Side-chain recognition between an antibody Fv and a CVNH domain-containing protein

The target is a CVNH domain-containing protein from Rhodobacterales, possibly one domain of it: MFRLSFALLALLSFPALADVWTFNTPSGNIECSVGEGFDGSDIICSIFKRSGPSSVPQMAGCPLNRGIKVEMLHHGYVSMTCLAAGERGYGGQSVAEYGVTGNFSGITCHSSTKGLDCRNQDGHGFFLSRAVQNAW

The starting binder is an antibody Fv made of VH and VL: VH: EVQLVESGGGVVQPGGSLRLSCAVSGFTIGDYSMHWVRQAPGKGLDWVSLIYGDGGTTYYADSVKGRFTISRDSSKNSLYLQMNSLRTEDTALYYCAKFSAFSRENGEPSFDIWGQGTMVTVSS VL: DIQMTQSPSSLSASVGDRVTITCRASQSIYSDLNWYQQKPGKAPKLLIYVASNLASGVPSRFSGSGSGTDFTLTISSLQPEDFATYYCQQLYSKISTFGPGTKVDIK

Predicted complex (target, then binder):
């Protein structure tokens, strides 16, 4: 009978080097926070005003007067959750101008007048606009 | 050509009201978040208010909250600041502005656009 | 609100000098910081965005560094046109704040 040493358990808690910063789409309807680490990235985006429903089945119960929060790692599935009433996003005042593409260690986002398009290394991604909120 | 032109400044007594306007040309105001920033004579920059382009969500500095109202008129491509209950500490040159900053790797560098400002003087 | 401080409040320097201006936030703002230059009678001009990125048309003698709470603007070789007031701004919060400014004067 053998137990893992305390030093071996500490290896599971490696500090990651991370740049964290925020951006909004130019209208401010989509707010994002990006964490960029040594071995990859994550992104959290929220869309606040919607005129059409999400195509994601888990969002079928999210009323149009509520926003949607999207979470994505550089690998793996996109997660969507319905925002609570009055829930605020993580963005500040920095803006991703229309036409700009950003790369964040395995995550690529493009801002356009049509919406925000983000993809990860697995080919998963999301597209956010007032009219549609898609994930794949 | 992108241009922001402020107007509506003037001299008022404490407790008075003014409405500032910002005429925008060269881009559609509803596509961008717009800001008011002020600068008292000989002092630093002081952020005042923000309105989002798509739905009119607004934020205010604590010093003006409840007294100032930011708004826009998309048909005139114009931004407004309604200032009520003015105080002597509101004396400043007021700029309208569009901020932008993004992308660490392959985006264009962000640029800000500022007007020349309109002067508001609150004095007895 | 996030408080921004700058140091020094003013400095005198000669053409060719290396100038260093610091900015400190009261809490982590990560890299959500801009630097502006303002000359008398003019609107502010963006120099640096996201702490370290040079804005379009800004000379390479300007550089920015830092993250978290401590940030630095450096002018590697001061030119006559660089005499101005410099401001930092945090954009991490919805309530943005500017630093009080650093005036750079000719010696």
């Amino acid at each position: 009978m053998f137990r893992l040493s305390f030093a071996l358990l500490a290896l599971l808690s490696f500090p990651a080097l991370a740049d964290v910063w925020t951006f909004n789409t130019p209208s401010g309807n989509i707010e994002c926070s990006v964490g960029e680490g040594f071995d990859g990235s994550d992104i959290i985006c929220s869309i606040f005003k919607r005129s059409g429903p999400s195509s994601v089945p888990q969002m079928a119960g999210c009323p149009l007067n509520r926003g949607i929060k999207v979470e994505m790692l550089h690998h793996g599935y996109v997660s969507m959750t319905c925002l609570a009433a009055g829930e605020r996003g993580y963005g500040g005042q920095s803006v991703a101008e229309y036409g700009v593409t950003g790369n964040f260690s395995g995550i690529t986002c493009h801002s356009s007048t049509k919406g925000l398009d983000c993809r990860n290394q697995d080919g998963h991604g999301f597209f956010l606009s007032r009219a549609v909120q898609n994930a794949w | 050509e992108v241009q922001l032109v402020e107007s509506g400044g003037g001299v008022v007594q404490p407790g008075g009201s003014l409405r500032l306007s910002c005429a925008v040309s060269g881009f559609t105001i509803g596509d961008y978040s717009m800001h008011w920033v002020r600068q008292a004579p000989g002092k630093g920059l002081d952020w005042v208010s923000l309105i989002y382009g798509d739905g009119g969500t607004t934020y205010y500095a604590d010093s003006v909250k409840g007294r100032f109202t930011i708004s826009r008129d998309s048909s005139k491509n114009s931004l407004y600041l309604q200032m009520n209950s003015l105080r002597t500490e509101d004396t400043a040159l007021y700029y309208c502005a569009k901020f932008s900053a993004f992308s660490r790797e392959n985006g264009e560098p962000s640029f800000d656009i500022w007007g020349q400002g309109t002067m508001v003087t609150v004095s007895s | 609100d996030i408080q921004m401080t700058q140091s020094p409040s003013s400095l005198s320097a000669s053409v060719g000098d290396r100038v260093t201006i610091t900015c400190r936030a009261s809490q982590s703002i990560y890299s959500d910081l801009n630097w502006y230059q303002q000359k008398p009678g003019k609107a502010p001009k963006l120099l640096i965005y996201v702490a370290s990125n040079l804005a379009s048309g800004v000379p390479s003698r300007f550089s920015g560094s830092g993250s978290g709470t401590d940030f630095t603007l450096t002018i590697s070789s001061l030119q006559p046109e660089d005499f101005a007031t410099y401001y930092c701004q945090q954009l991490y919060s919805k309530i943005s704040t500017f630093g009080p400014g650093t005036k750079v004067d000719i010696k």

The site combines strands and loops. On the target, Trp21, Phe23, Ala96, Val100 and Phe104 form a hydrophobic patch facing CDR-H3, with the acidic Asp19, Glu36 and Glu97 nearby. Target Gln93 lies where VH and VL meet, the Pro26 to Gly28 loop faces CDR-H1 and CDR-H2, and the Val20 to Thr22 strand faces CDR-L1.

Binder residues carry the label VH or VL, and numbering runs sequentially along each chain instead of following an antibody scheme. All structures and binding effects described here are computed, not measured. Each mutant is made from and compared with the baseline, the best design up to that point.

1. VH Arg104Glu, in CDR-H3, sharply decreases predicted affinity. The arginine lies against target Trp21 and forms a salt bridge with target Glu36. The mutant cannot be placed reliably on the target, but the likely problem is charge reversal, which turns attraction to an acidic surface into repulsion. The baseline keeps arginine.

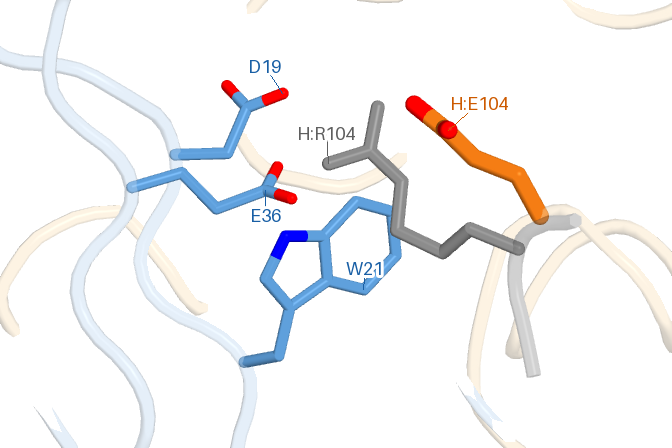
VH Arg104Glu is shown with target Asp19, Trp21 and Glu36, with the old side chain gray, the new one orange and the target residues blue. These views use one predicted model apiece and draw its polar contacts as dashes; some don't hold up in repeat predictions, and the text doesn't count them.

2. With VH Phe102His, also in CDR-H3, predicted binding is much weaker. The phenylalanine nestles among target Trp21, Phe23, Ala96, Val100, Gly102 and Phe104, whereas histidine yields no dependable model of the complex. A smaller, polar ring probably gains too little in this hydrophobic patch to pay for shedding its water. Phenylalanine stays.

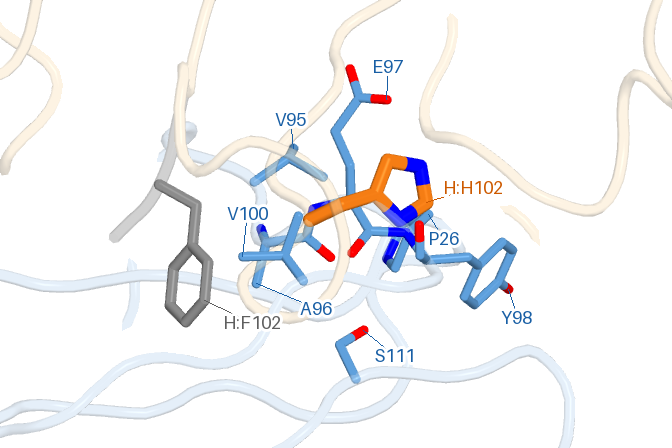
VH Phe102His is overlaid on the earlier pose, near target Val95, Ala96, Glu97 and Val100.

3. The mutant combining VH Gly55Leu, VL Asp32Leu and VL Ser96Tyr is expected to be a far weaker binder and is dropped. In the baseline, VH Gly55 grazes target Lys49, VL Ser96 rests against target Gln93, and VL Asp32 contacts target Trp21 while hydrogen bonding to the side chain and backbone of target Thr22. The mutant's binding geometry is unresolved. Leucine cannot supply the aspartate's hydrogen bonds and tyrosine may crowd Gln93, but the effects cannot be separated here.

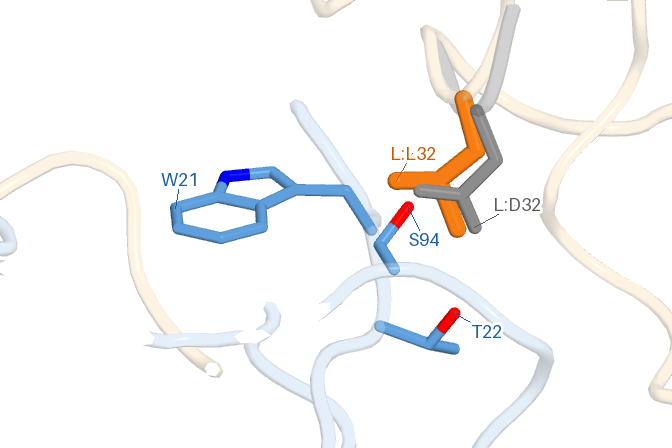
VL Asp32Leu is overlaid on the earlier pose, beside target Trp21, Thr22 and Ser94.

4. VL Tyr30Gln, Asp32Arg and Ser93Gly together cause a large decrease in predicted affinity, leaving the baseline unchanged. They remove the CDR-L1 ring lying on target Val20, the carboxylate bonded to target Thr22, and a CDR-L3 serine that brushes target Gly92 and Gln93. No convincing complex emerges. A long, positive arginine seems a poor stand-in for a short hydrogen-bond acceptor, though any of the substitutions may contribute.

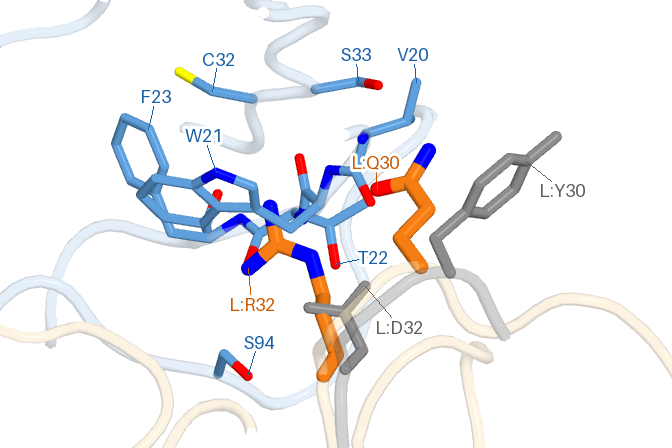
VL Asp32Arg and Tyr30Gln are overlaid on the earlier pose, near target Val20, Trp21, Thr22 and Phe23.

5. VL Ser96Asn, in CDR-L3, makes predicted binding much weaker. The serine helps enclose target Gln93, along with VH His35, VH Trp47 and VL Leu91. An amide on a short stalk may fit this enclosure poorly, although the mutant gives no trustworthy structure to confirm it. Serine is retained.

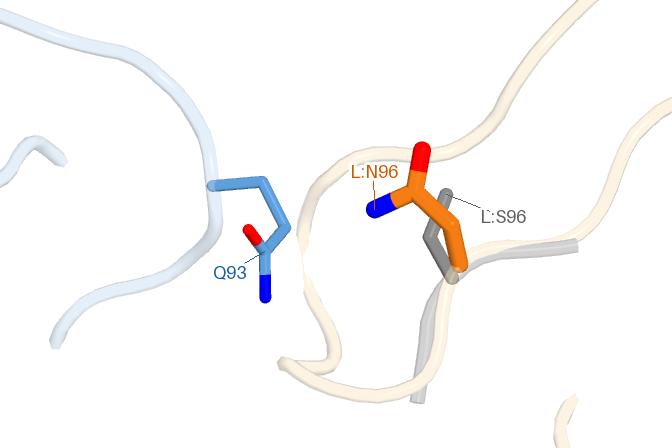
VL Ser96Asn is shown with target Gln93.

6. VH Gly30Ser, in CDR-H1, increases predicted affinity and enters the baseline. The glycine only skims target Ser27, and the serine has no persistent target partner. Elsewhere, VH Ala101 gains contact with target Glu97 and loses its backbone hydrogen bond to target Val95, while VH Asp54 and Glu105 stop packing against target Asn29 and Asn103, respectively. These contacts do not explain the gain; serine may act indirectly by restricting the loop's flexibility.

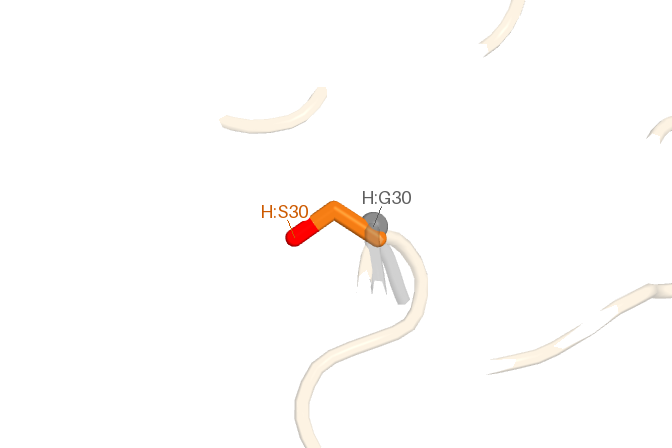
VH Gly30Ser is shown with the old binder overlaid on the new pose and no target residue close enough to draw.

7. With VH Glu105Asn, Glu108Gln and Phe111Leu, all in CDR-H3, predicted binding is stronger, and all three are carried forward. VH position 105 trades packing against target Thr101 for glancing contact along Thr101 to Asn103. VH position 108 remains peripheral, and neither residue at VH 111 engages the target consistently. Removing two negative charges near an acidic surface is a plausible benefit, but no single substitution can be credited.

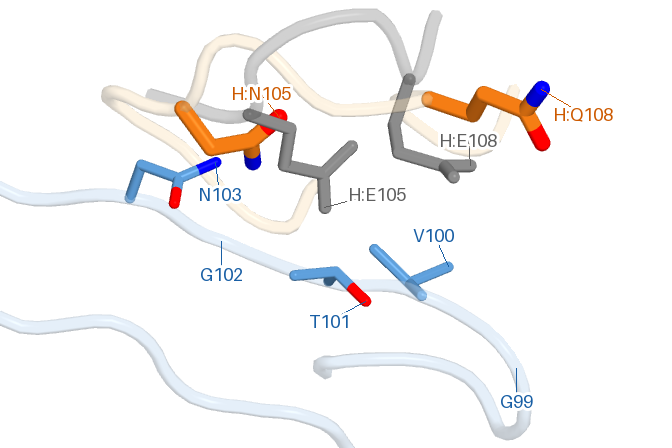
VH Glu105Asn and Glu108Gln are shown beside the target segment from Gly99 to Asn103.

8. Predicted affinity decreases steeply with VH Lys98Arg, at the base of CDR-H3. Lysine forms a salt bridge with target Glu97, whereas arginine finds no lasting partner, and VH Phe102 loses contact with target Trp21. Positive charge alone appears insufficient: the broader guanidinium group may not fit where the lysine amine does. The baseline keeps lysine.

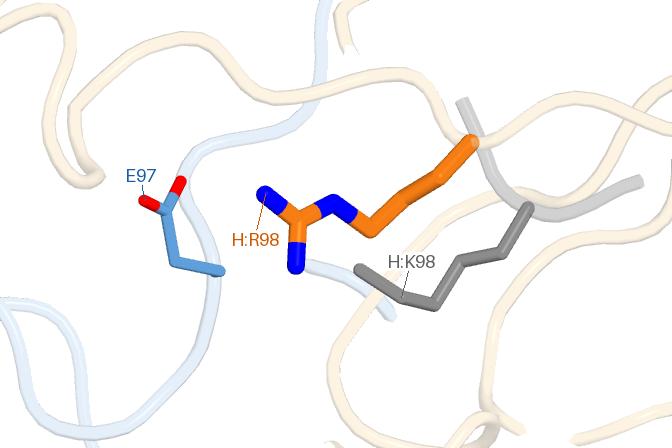
VH Lys98Arg is shown with target Glu97.

9. VH Asn105Glu with VL Tyr30Asp and Asp32Glu is expected to give a weaker binder, and the set is discarded. VL Glu32 preserves the aspartate's contacts with target Trp21 and Thr22, and VH position 105 stays marginal. VL Asp30 still meets target Val20 but lacks the tyrosine's hydrogen bond to the backbone of target Arg3, and VH Tyr52 loses its bond to target Gly92. These losses, or the added negative charge, could account for the result.

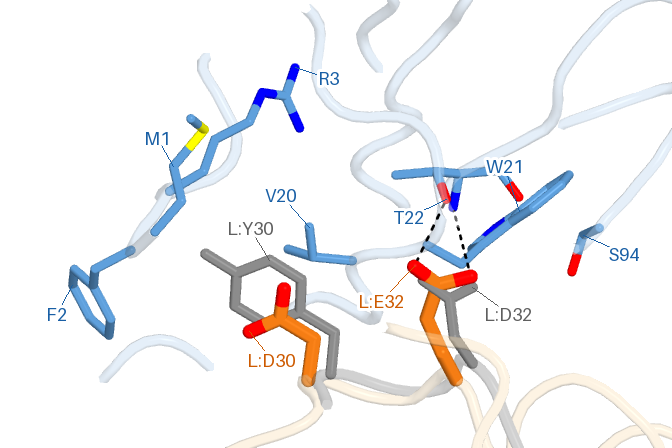
VL Asp32Glu and Tyr30Asp are shown near target Arg3, Val20, Trp21 and Thr22.

10. For VH Ser103Leu, VH Asn105Lys and VL Asp32Leu, predicted binding is far weaker, so the baseline stands. VH Ser103 has no stable target contact, but the leucine enters the hydrophobic patch, while VH Phe102 loses target Phe23, Ala96 and Val100. VH Lys105 gains a salt bridge to target Asp19 and contact with Trp21. VL Leu32 still lies against target Trp21 and Thr22, without the hydrogen bonds. The new contacts apparently fail to repay the displaced phenylalanine and the lost polar pairing.

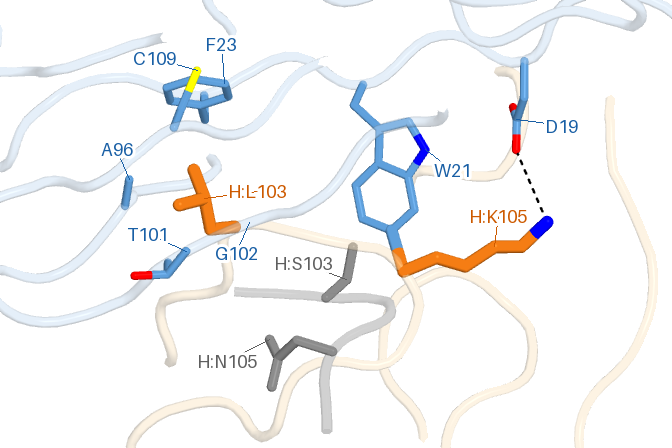
VH Ser103Leu and Asn105Lys are shown near target Asp19, Trp21, Phe23 and Ala96, with the old binder overlaid on the new pose.

11. VH Leu50Thr, VH Ser100Lys and VL Val50Ala greatly decrease predicted affinity and are not kept. In the baseline, VH Leu50 borders target Gln93, VH Ser100 hydrogen bonds to target Glu97, and VL Val50 touches target Trp21. The mutant has no well-defined placement. The smaller residues may leave gaps, and lysine may be too long for the serine's space despite its complementary charge.

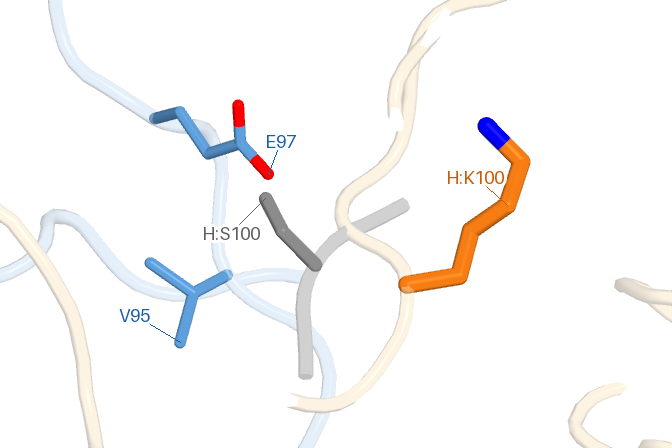
VH Ser100Lys is shown with target Val95 and Glu97.

12. Predicted binding is weaker with VL Ser96Gln, and serine stays. Glutamine maintains contact with target Gln93, but VH Trp47 loses it. VH Tyr52 exchanges its hydrogen bonds to target Asn24 and Gly92 for one to Gln93, and CDR-H1 gains contact with target Pro26. Being more flexible than asparagine, glutamine may be easier to accommodate, though it still disturbs its neighbours.

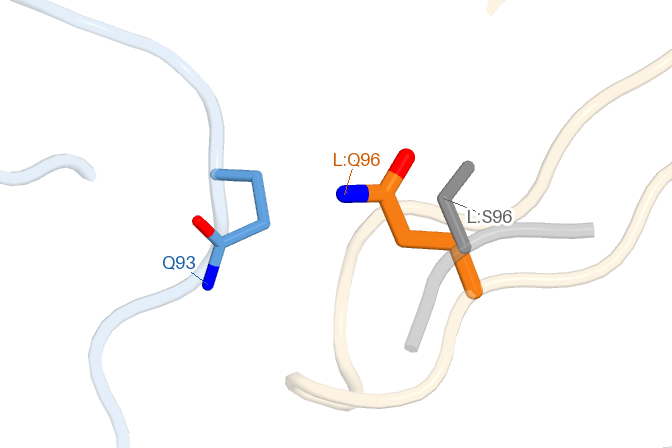
VL Ser96Gln is shown with target Gln93.

13. The VL Ser96Tyr mutant is expected to be a much weaker binder and is set aside. The small serine beside target Gln93 gives way to a rigid ring, and no reliable complex results, plausibly through crowding. This substitution alone therefore suffices for a large loss like that of mutant 3.

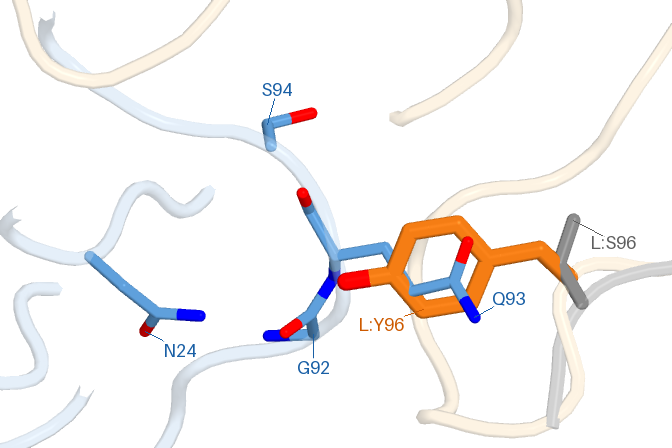
VL Ser96Tyr is overlaid on the earlier pose, among target Asn24, Gly92, Gln93 and Ser94.

14. With VH Gly53Ser, in CDR-H2, predicted affinity increases, and the mutant becomes the baseline. Serine keeps the glycine's backbone hydrogen bond to target Pro26, packs against that proline, and adds side-chain hydrogen bonds to the backbone of target Pro26 and Ser27. VL Tyr30 also gains contact with target Thr22. A small hydroxyl seems well suited to the backbone groups this target loop exposes.

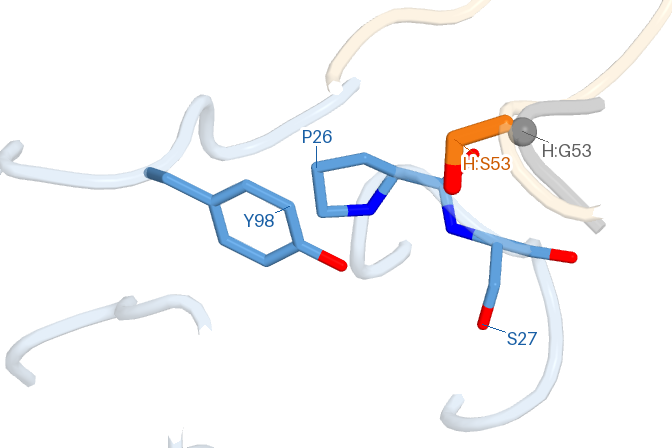
VH Gly53Ser is shown with target Pro26, Ser27 and Tyr98.

15. VH His35Leu, in CDR-H1, leaves predicted binding far weaker. Histidine sits against target Gln93, which leucine scarcely reaches. VH Leu50 also loses Gln93, and VL Lys94 no longer packs against target Gly92. The flat, polar ring probably supports the enclosure around the glutamine better than a branched hydrocarbon does, and it is retained.

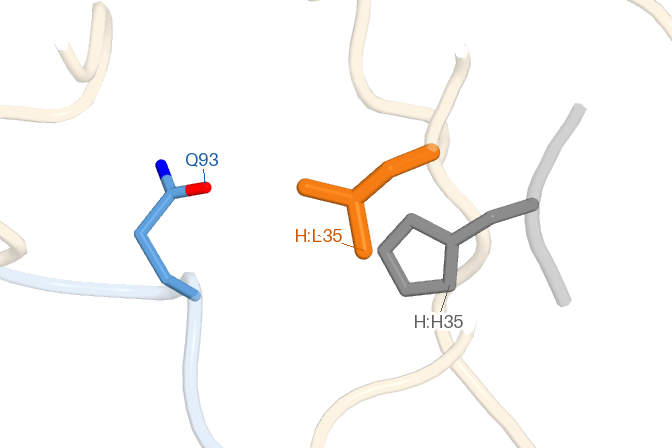
VH His35Leu is shown with target Gln93.

16. VH Ser53Arg produces a large decrease in predicted affinity and is rejected. Arginine keeps the backbone bond and packing with target Pro26 but forfeits the hydroxyl's hydrogen bonds. It extends to target Tyr98, which VH Asp31 no longer contacts. Since glycine also lacks the hydroxyl at a smaller cost, arginine's bulk or charge probably adds a penalty of its own.

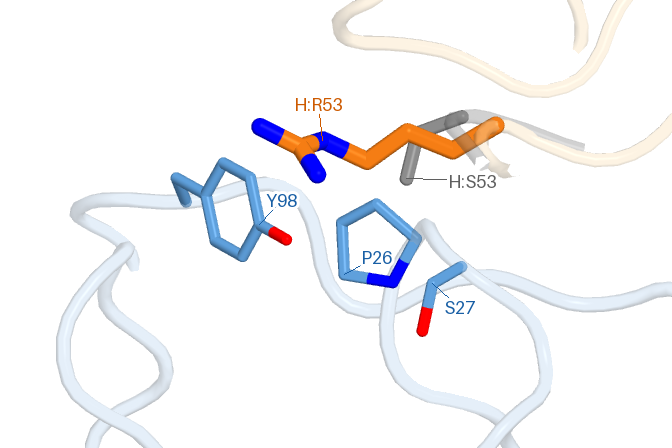
VH Ser53Arg is shown with target Pro26, Ser27 and Tyr98.

17. Combining VH Ser53Gly, VH Gly107Glu and VL Leu91Arg makes predicted binding weaker, and the baseline holds. VH Gly53 is left with only a backbone bond to target Ser27. VH position 107, previously marginal, now hydrogen bonds to target Thr101 and Asn103, while VL Arg91 preserves the leucine's backbone bond and packing with target Gln93. Undoing the gain of mutant 14 is a likely contributor; the separate effects of the other substitutions are unknown.

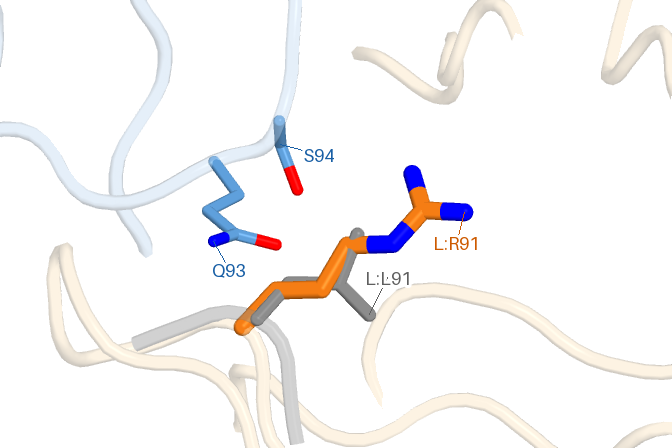
VL Leu91Arg is shown with target Gln93 and Ser94.

The best design overall is mutant 14: VH: EVQLVESGGGVVQPGGSLRLSCAVSGFTISDYSMHWVRQAPGKGLDWVSLIYSDGGTTYYADSVKGRFTISRDSSKNSLYLQMNSLRTEDTALYYCAKFSAFSRNNGQPSLDIWGQGTMVTVSS VL: DIQMTQSPSSLSASVGDRVTITCRASQSIYSDLNWYQQKPGKAPKLLIYVASNLASGVPSRFSGSGSGTDFTLTISSLQPEDFATYYCQQLYSKISTFGPGTKVDIK

It carries VH Gly30Ser, Gly53Ser, Glu105Asn, Glu108Gln and Phe111Leu, with VL unchanged. Its interface is modelled with confidence, and it is expected to be a much stronger binder than the starting Fv.

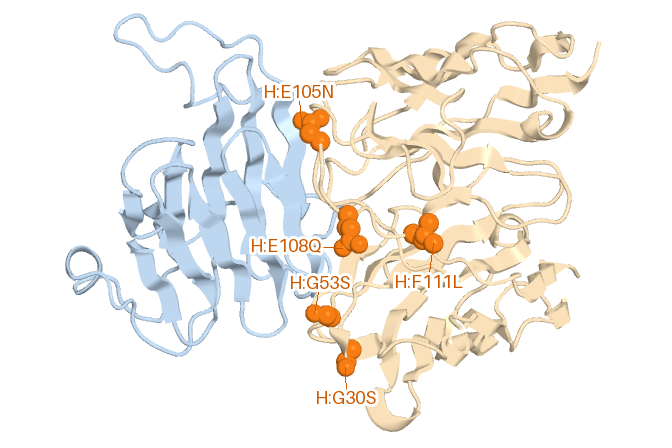
The whole final complex is shown with the target pale blue, the binder pale orange and the side chains that differ from the start as orange spheres.

For this target, the predictions favor a nonpolar aromatic ring at VH 102, with no competing hydrophobic residue at VH 103. Around it they favor lysine specifically at VH 98, paired with target Glu97, and arginine at VH 104, lying on target Trp21 within reach of Asp19 or Glu36. Target Gln93 is best enclosed by VH His35, Trp47 and Leu50 with VL Leu91 and a small serine at VL 96. Serine at VH 53 suits the backbone of the target's Pro26 loop. VL Tyr30 and Asp32 hold the target's Val20 to Thr22 strand, although neither is tested alone. At the margins, the predictions prefer VH Ser30 and, as a group, VH Asn105, Gln108 and Leu111.

They disfavor an acidic residue at VH 104, a polar ring at VH 102, leucine at VH 35, arginine at VH 53 or 98, and enlargement of VL 96. Added contacts that displace existing ones tend to lower predicted affinity, so the favored design leaves the central contacts intact and makes modest, mostly polar changes around them.